# Reading a nanobody interface with a SnoaL-like protein

The target, a SnoaL-like domain-containing protein from Actinomycetes: MSAAEVFAQVDRLDPDAMSALLAEDATMVFGNGDPLVGREAILAGNIAFLGYVKGLRHEIRREWTVGDTTVAETDVTYTRRDDKQVTVPAVSIWRVGGDGLITDFRVFYDPAPVFAP

The starting binder, a nanobody (VHH): QVQLVESGGGLVQAGGSLRLSCAASGSTSRILYYGWYRQAPGKERELVAAISSGLGKTYYADSVKGRFTISRDNAKNTVYLQMNSLKPEDTAVYYCAARNLLTMYSYWGQGTQVTVSS

Folding the sequences together gives this model.
């Protein structure tokens, strides 16, 4: 699953689109945070995020795929609920299983500018 | 440092109702969402429902949709889980959790027992 395919779905801000990418037992980790364990927990976290942003767009800078693992370097633009746009660099790493679904997903970024007053 | 205290658990007959409460205190201004999880004996802890701190958006596990309702009283800093049409399968320890917006660290309550008898 390419970075373009993944982020086309992620950028829709649609829990059903996100759910379609994930294995049932998938995990997702943001920065140093505690894992979101299972598809249901990941969706709950993504739905909650919609309380703070109304737009999301990844621009892919570079991408590497080795075996089942993809690393994507991106610039991510968030549209906040106050209509301000904030762009931060982010690296996403995910692994796919034999069924082509994402089994784990990690995001390395600093979200502080997105949630600044 | 967020403290979460659950209450409202107990014994109830199948088909009955219970309302769980989760009083949150401490540094609650940066919470992404509050959630209710449950853990039955011999099973993994599972998410039941969540409510965002932002726009109050909700999420429900398929097994509880239409029966459970999560809500929040911002003035009391309290999250509720209204559980209707309870089934023996809903028997578990129910935990309140809060996830920090920036760090994504989770805080957990100590849990409250819900027992649904047939």

The site on the target combines a helical stretch from Glu40 to Tyr52, a strand and loop from Phe30 to Leu36, and the more distant Arg81, Pro111 and Phe115. The nanobody's CDR1 and CDR2 loops mainly face the helical stretch, while CDR3 reaches the loop and Phe115. Numbering is sequential along each chain rather than by an antibody scheme.

All structures and binding outcomes here come from computer prediction, not measurement. Each candidate adds mutations to the current lead, the best nanobody so far, and is compared with it.

## 1. What does Y33R+Y59R+L102Y+S106N do to the starting design?

Result: The combination is predicted to diminish binding sharply. The binder's Tyr33 and Tyr59 lie along the target helix, Leu102 covers target Pro111 and Phe115, and Ser106 hydrogen-bonds to target Asp34 through backbone. Trading rings for charged arginines may spoil the helix fit, but the candidate has no reliable pose and no mutation can be singled out.

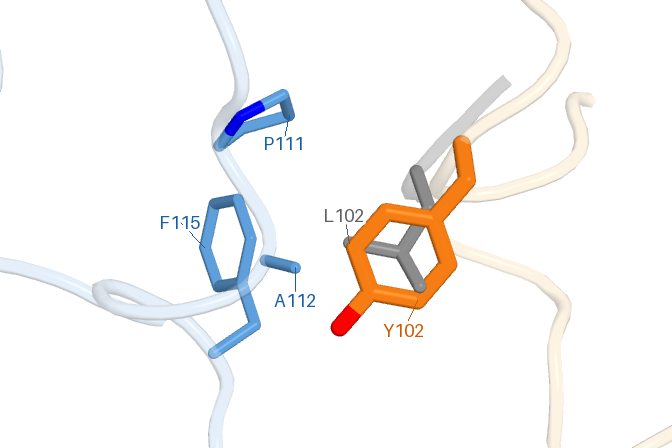
L102Y, laid onto the earlier design's pose, near target Pro111 and Phe115, with the old side chain gray, the new one orange and the target's residues blue. Only one of the repeated predictions is pictured each time, with dashes for its possible hydrogen bonds; only those that persist from model to model count as bonds in the text.

## 2. How does S52Q+G54K+Y59H+R99F fare?

Result: Predicted binding is greatly diminished, and the nanobody's placement becomes uncertain. Its small Ser52 and Gly54 grow beside the target helix, while Tyr59 shrinks. Phenylalanine also lacks the side-chain donors of Arg99, which hydrogen-bonds to the backbone of target Asp34 and Pro35. Any of these could contribute.

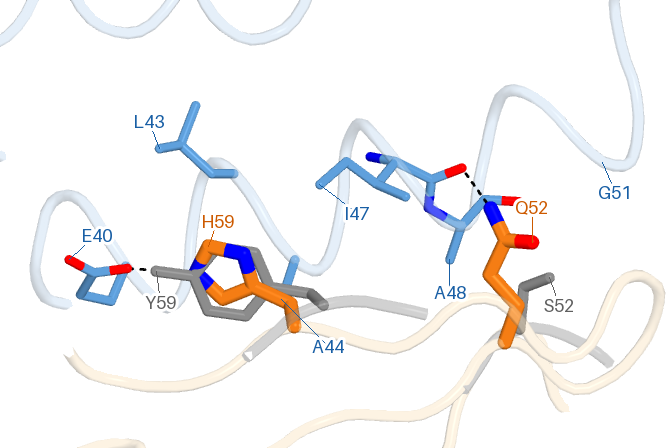
Y59H and S52Q near target Glu40, Leu43, Ala44, Ile47 and Ala48.

## 3. What happens with S52V in CDR2?

Result: This single mutation is predicted to diminish binding severely. The binder's Ser52 sits against target Ala48, and with valine no dependable pose emerges. A branched side chain without a hydroxyl probably fits poorly so close to the helix.

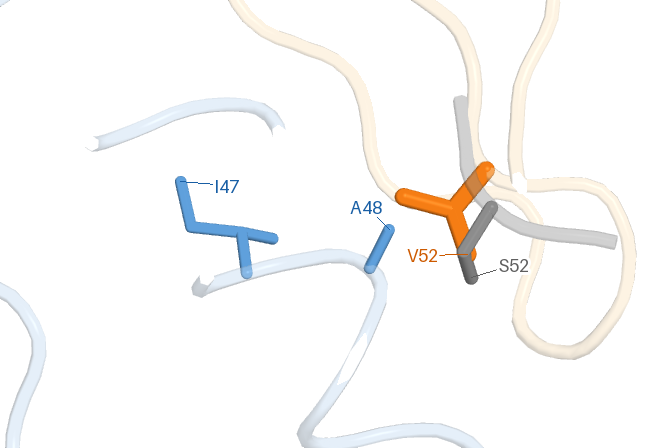
S52V beside target Ile47 and Ala48.

## 4. What is the effect of L32H+Y105F?

Result: The pair is predicted to diminish binding heavily, leaving the pose unresolved. Leu32 in CDR1 nestles among target Ala48, Phe49 and Tyr52, a nonpolar patch that may suit histidine poorly. Tyr105 in CDR3 only grazes target Gly33 and Asp34, though losing its hydroxyl could also matter.

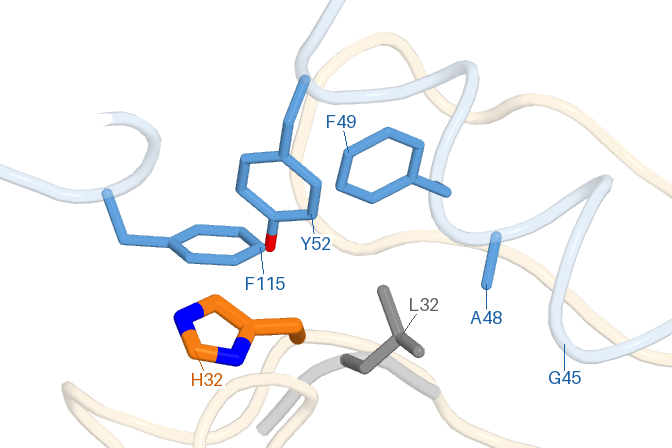
L32H near target Ala48, Phe49 and Tyr52.

## 5. Where does R30N+G54I+K57R+Y105R take the design?

Result: These mutations are predicted to boost binding, and the candidate becomes the current lead. The binder's Arg105 forms a salt bridge with target Asp34, and Ile54 rests on target Gly51 and Tyr52, both replacing glancing contacts. Arg57 keeps the lysine's contact with target Leu50 and adds Ile47, though it remains near the target's positive Arg81.

The gains apparently outweigh the losses: binder Asn30 gives up the arginine's hydrogen bond to the target Phe115 backbone, and binder Leu55 leaves Arg81. The credit cannot be divided among the mutations.

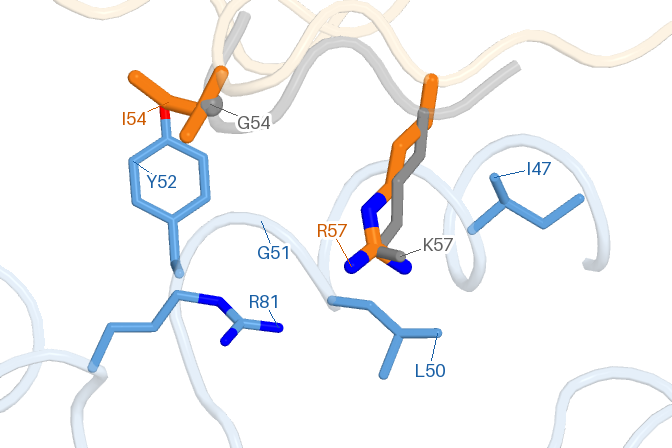
K57R and G54I with target Ile47, Leu50, Gly51, Tyr52 and Arg81.

## 6. How does the lead respond to R57T+T58W?

Result: A steep decline in binding is predicted, with no trustworthy pose. In CDR2, threonine is probably too short to cover target Ile47 and Leu50 as Arg57 does. Tryptophan also adds considerable bulk where the binder's Thr58 only brushes Ile47.

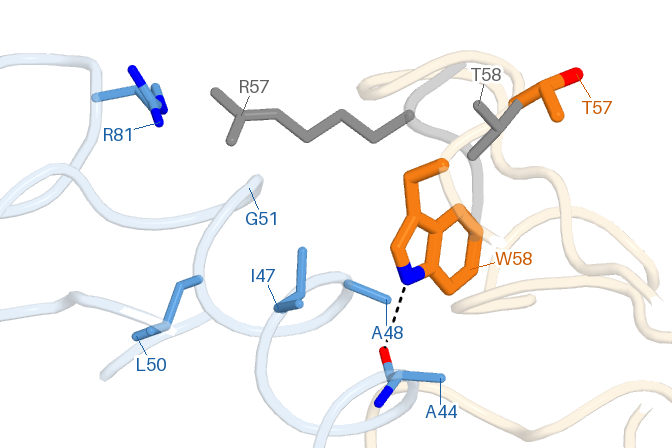
T58W and R57T near target Ile47, Leu50 and Arg81.

## 7. What comes of I54S+L55R?

Result: Predicted binding stays about level, so the lead is unchanged. The binder's Ser54 retains the isoleucine's contacts with target Gly51 and Tyr52 and adds a hydrogen bond to the Gly51 backbone. Arg55 meets Gly51 more fully than leucine does and reaches target Arg81, where charge repulsion may offset the gains.

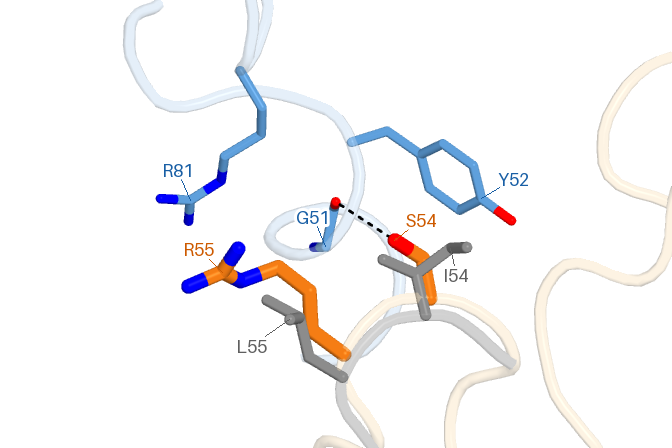
I54S and L55R beside target Gly51, Tyr52 and Arg81.

## 8. What does R105Y do in CDR3?

Result: Restoring the tyrosine is predicted to diminish binding. Its ring lies against target Asn32 and Gly33, but the arginine's salt bridge with target Asp34 is gone. In this lead, the charge pair appears to be worth more than the ring's contacts.

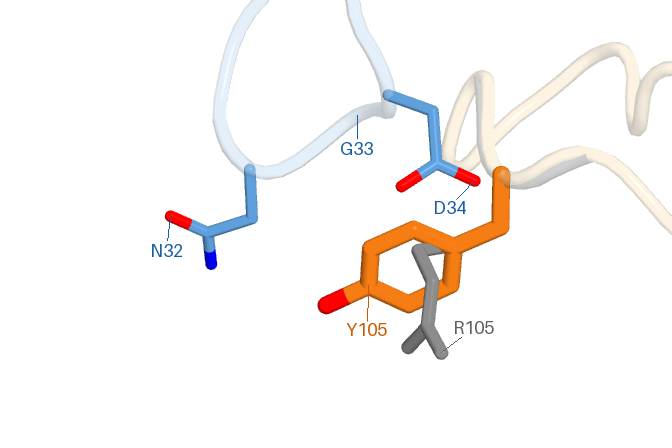
R105Y next to target Asn32, Gly33 and Asp34.

## 9. How does L32F+L101Y+T103S+R105M compare?

Result: Binding is predicted to be much diminished, and no clear pose is found. Larger rings replace the binder's Leu32 and Leu101, which both touch target Tyr52, so crowding is plausible. Methionine cannot form the salt bridge to target Asp34, and serine alters a residue whose backbone bonds to target Gly33. Their separate effects are unknown.

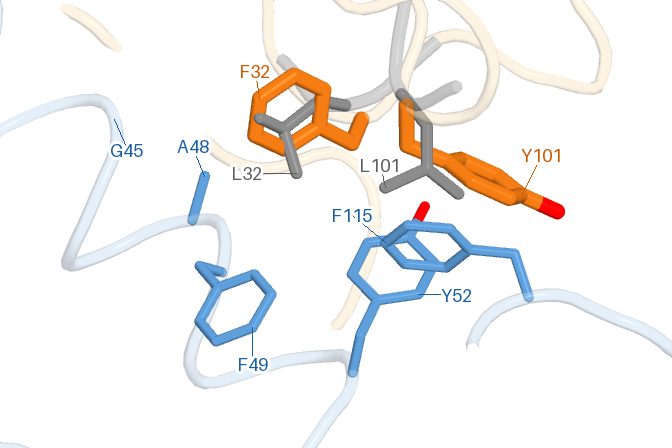
L32F and L101Y among target Ala48, Phe49, Tyr52 and Phe115.

## 10. What follows from S53G in CDR2?

Result: The mutation is predicted to boost binding and is carried forward in the current lead. Serine and glycine both just skim target Tyr52, so local contacts do not explain the gain. Elsewhere, binder Tyr33 now reaches target Leu36. Glycine's freer backbone may let the nanobody settle differently.

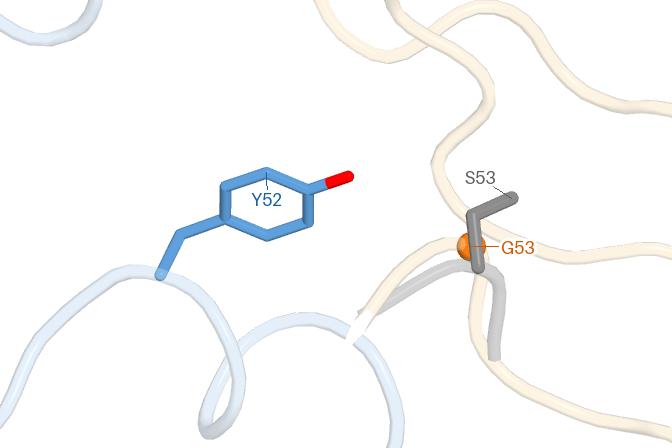
S53G near target Tyr52.

## 11. What does L32S+S52L bring?

Result: This exchange is predicted to diminish binding drastically, and the binding mode is undefined. Serine offers little of the nonpolar surface that binder Leu32 presents to target Ala48, Phe49 and Tyr52. Leucine at binder position 52 adds bulk against Ala48, where even valine fares poorly.

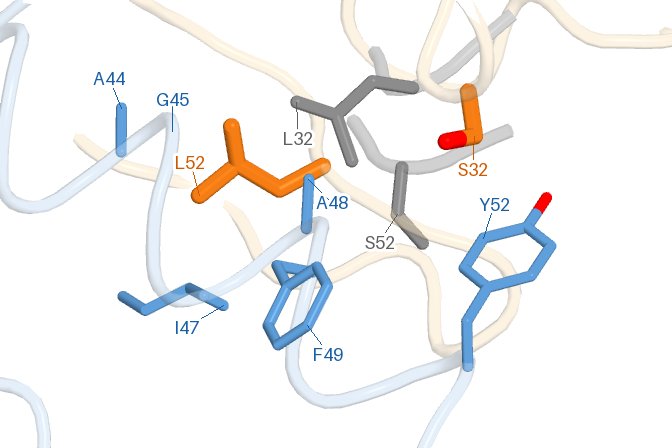
L32S and S52L near target Ala48, Phe49 and Tyr52.

## 12. How does L55K+T103I affect the interface?

Result: Predicted binding is strongly diminished. The binder's Lys55 touches target Gly51 as leucine does. In CDR3, however, Ile103 loses the threonine's backbone-to-backbone hydrogen bond with target Gly33, Arg105 loses contact with Gly33, and Ser106 no longer rests against target Asp34. This suggests a loosened CDR3, although the lysine may share responsibility.

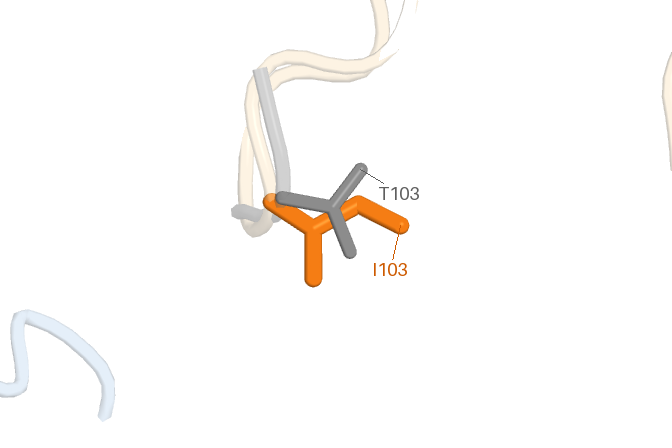
T103I, with no target residue close enough to be drawn.

## 13. What about G53D+L101R?

Result: Together they are predicted to diminish binding. The binder's Arg101 keeps the leucine's contacts with target Tyr52 and Phe115 and adds a hydrogen bond to Tyr52, while Asp53, like glycine, hardly meets the target. The cost seems to fall on CDR1: Ile31 loses its backbone hydrogen bond to Tyr52, Leu32 leaves target Phe49, and Tyr33 leaves target Leu36.

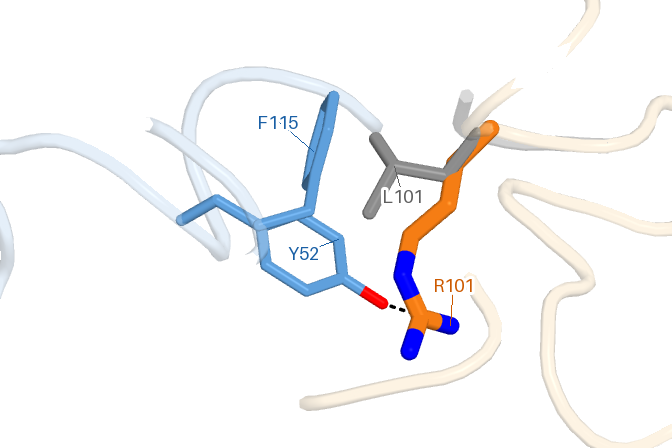
L101R beside target Tyr52 and Phe115.

## 14. What is the outcome of I54G+R105Y?

Result: The pair is predicted to boost binding and gives a new current lead. Without the isoleucine side chain, CDR2 gains hydrogen bonds: the backbones of Gly53 and Gly54 bond to target Tyr52, the Leu55 backbone to that of target Gly51, and Ser52 to the backbone of target Ala48.

Binder Tyr105 again trades the Asp34 salt bridge for contact with target Asn32 and Gly33. The binder's Leu32, Tyr33 and Tyr59 also lose packing against target Tyr52, Leu36 and Glu40, respectively. Since R105Y alone is unfavorable in candidate 8, the adjacent glycines probably supply the gain, though the two backgrounds differ.

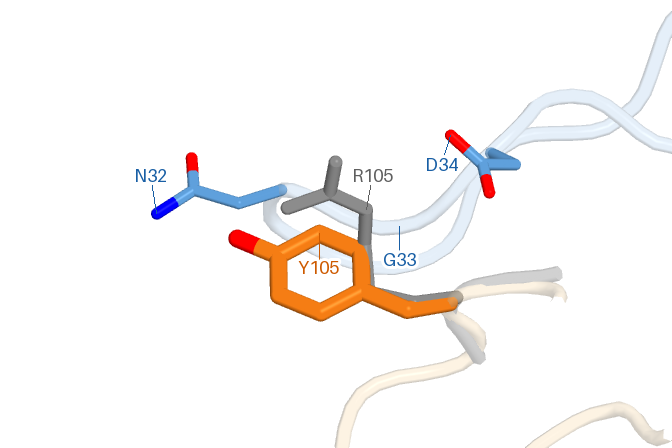
R105Y with target Asn32, Gly33 and Asp34.

## 15. How does Y33K+T58V perform?

Result: The prediction is for greatly diminished binding. The binder's Lys33 still touches target Gly45 and Ala48, and Val58, like threonine, only brushes target Ile47. Binder Tyr59, however, loses a hydrogen bond to target Glu40. A flexible, charged chain may cover the helix less well than a ring, but the contacts hardly account for so large a drop.

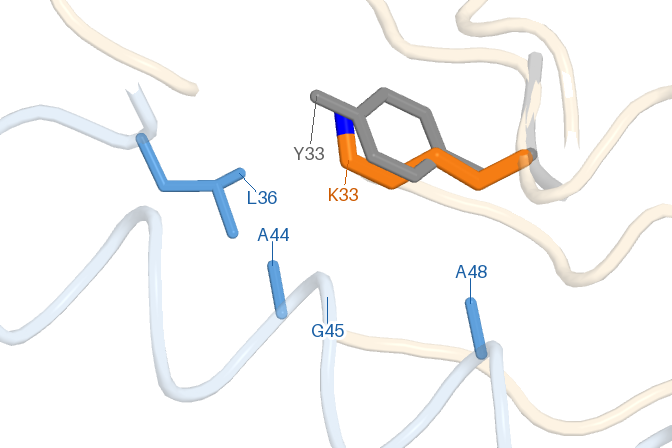
Y33K near target Leu36, Ala44, Gly45 and Ala48.

## 16. What happens with Y33L+L101Y?

Result: These mutations are predicted to diminish binding severely, with no convincing pose. The binder loses a flat ring over target Gly45 and Ala48 and gains one beside target Tyr52 and Phe115. Leucine may underfill the first spot, tyrosine may overfill the second, or both.

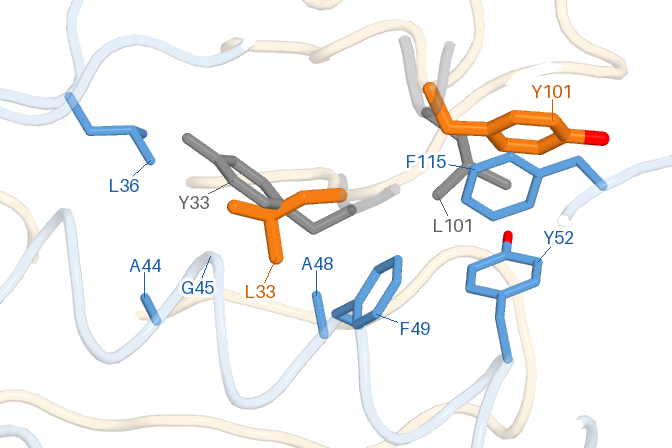
L101Y and Y33L near target Gly45, Ala48, Tyr52 and Phe115.

## 17. What does Y59L change?

Result: On its own, it is predicted to diminish binding sharply. Leucine keeps contact with target Leu43 and Ile47 but loses Ala44 and the hydrogen bond to Glu40. The binder's Ile31 and Ser52 also lose their hydrogen bonds, and Leu32 shifts from target Phe49 to Tyr52. Binder Tyr33 gains target Leu36 and Ala44, apparently too little to compensate. The tyrosine's length and hydroxyl probably help position the whole nanobody.

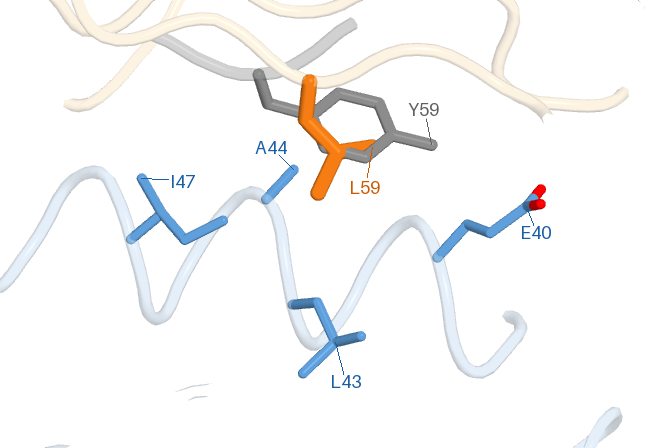
Y59L beside target Glu40, Leu43, Ala44 and Ile47.

## 18. What is the effect of S106D in CDR3?

Result: Predicted binding is essentially unchanged, and the lead keeps serine. The backbone hydrogen bond with target Asp34 survives the change of side chain. Aspartate adds contact with Asp34 but brings negative charges together, and these effects may cancel.

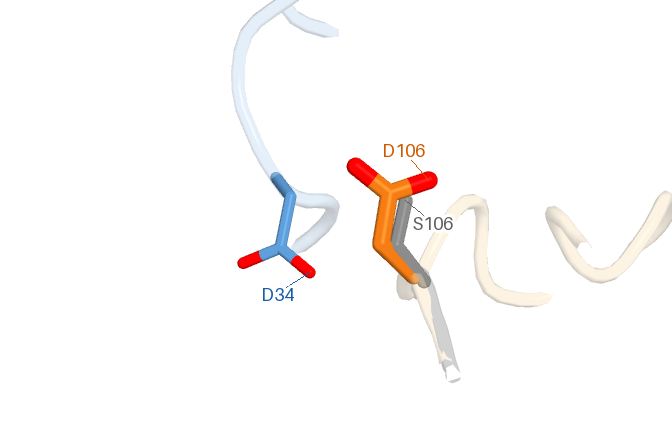
S106D next to target Asp34.

## 19. How does L32R+Y105W fare?

Result: Binding is predicted to be heavily diminished, and the pose cannot be determined. Arginine puts a charge where binder Leu32 meets the nonpolar target Ala48 and Phe49. Tryptophan enlarges the ring lying against target Asn32 and Gly33. Either could disrupt the fit.

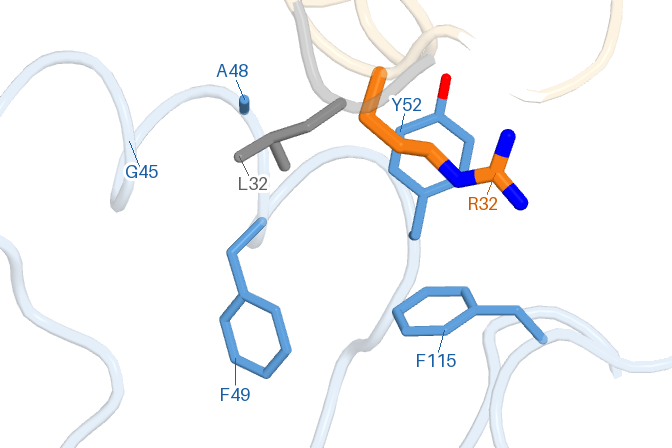
L32R near target Ala48, Phe49 and Tyr52.

## Which design comes out on top?

The best design is candidate 14: QVQLVESGGGLVQAGGSLRLSCAASGSTSNILYYGWYRQAPGKERELVAAISGGLGRTYYADSVKGRFTISRDNAKNTVYLQMNSLKPEDTAVYYCAARNLLTMYSYWGQGTQVTVSS

It has a confidently modelled interface and is predicted to bind far better than the start. Its net mutations are R30N+S53G+K57R, since positions 54 and 105 return to their original residues.

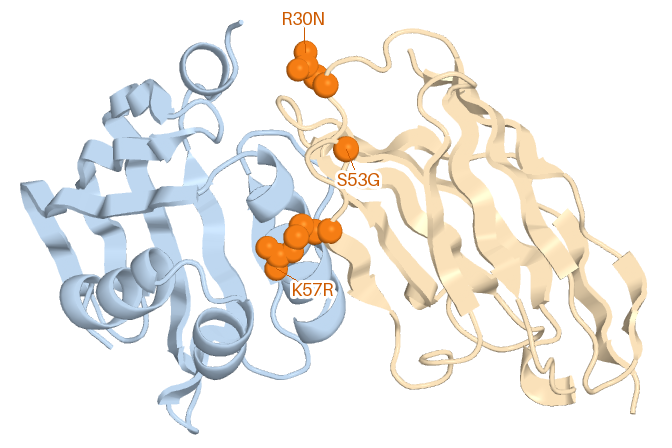
The final complex, with the target pale blue, the binder pale orange and the side chains that differ from the start as orange spheres.

## What does this target want from a binder?

Along the target helix, the predictions favor close-fitting rings and nonpolar side chains. Binder Tyr59 spans Leu43, Ala44 and Ile47 while hydrogen-bonding to Glu40, Tyr33 covers Gly45 and Ala48, and Leu32 meets Ala48 and Phe49. At the helix end, they favor a small, flexible CDR2: Ser52, Gly53 and Gly54 go with hydrogen bonds to target Ala48, Gly51 and Tyr52, while the long Arg57 covers target Ile47 and Leu50.

In CDR3, the favored design uses Arg99, Met104 and Ser106 to hydrogen-bond with the target loop around Asp34, largely through backbone, and Leu101 and Leu102 to cover target Phe115. Position 105 depends on context: arginine's salt bridge helps in one lead, yet the best design has tyrosine.

The clearest changes to avoid, each tested alone, are valine at binder position 52 and leucine at 59. The predictions also disfavor replacing Leu32, Tyr33, Leu101 or Thr103, though that evidence comes only from combined mutations. Added contacts near a like charge, at target Arg81 or Asp34, bring no predicted gain in candidates 7 and 18.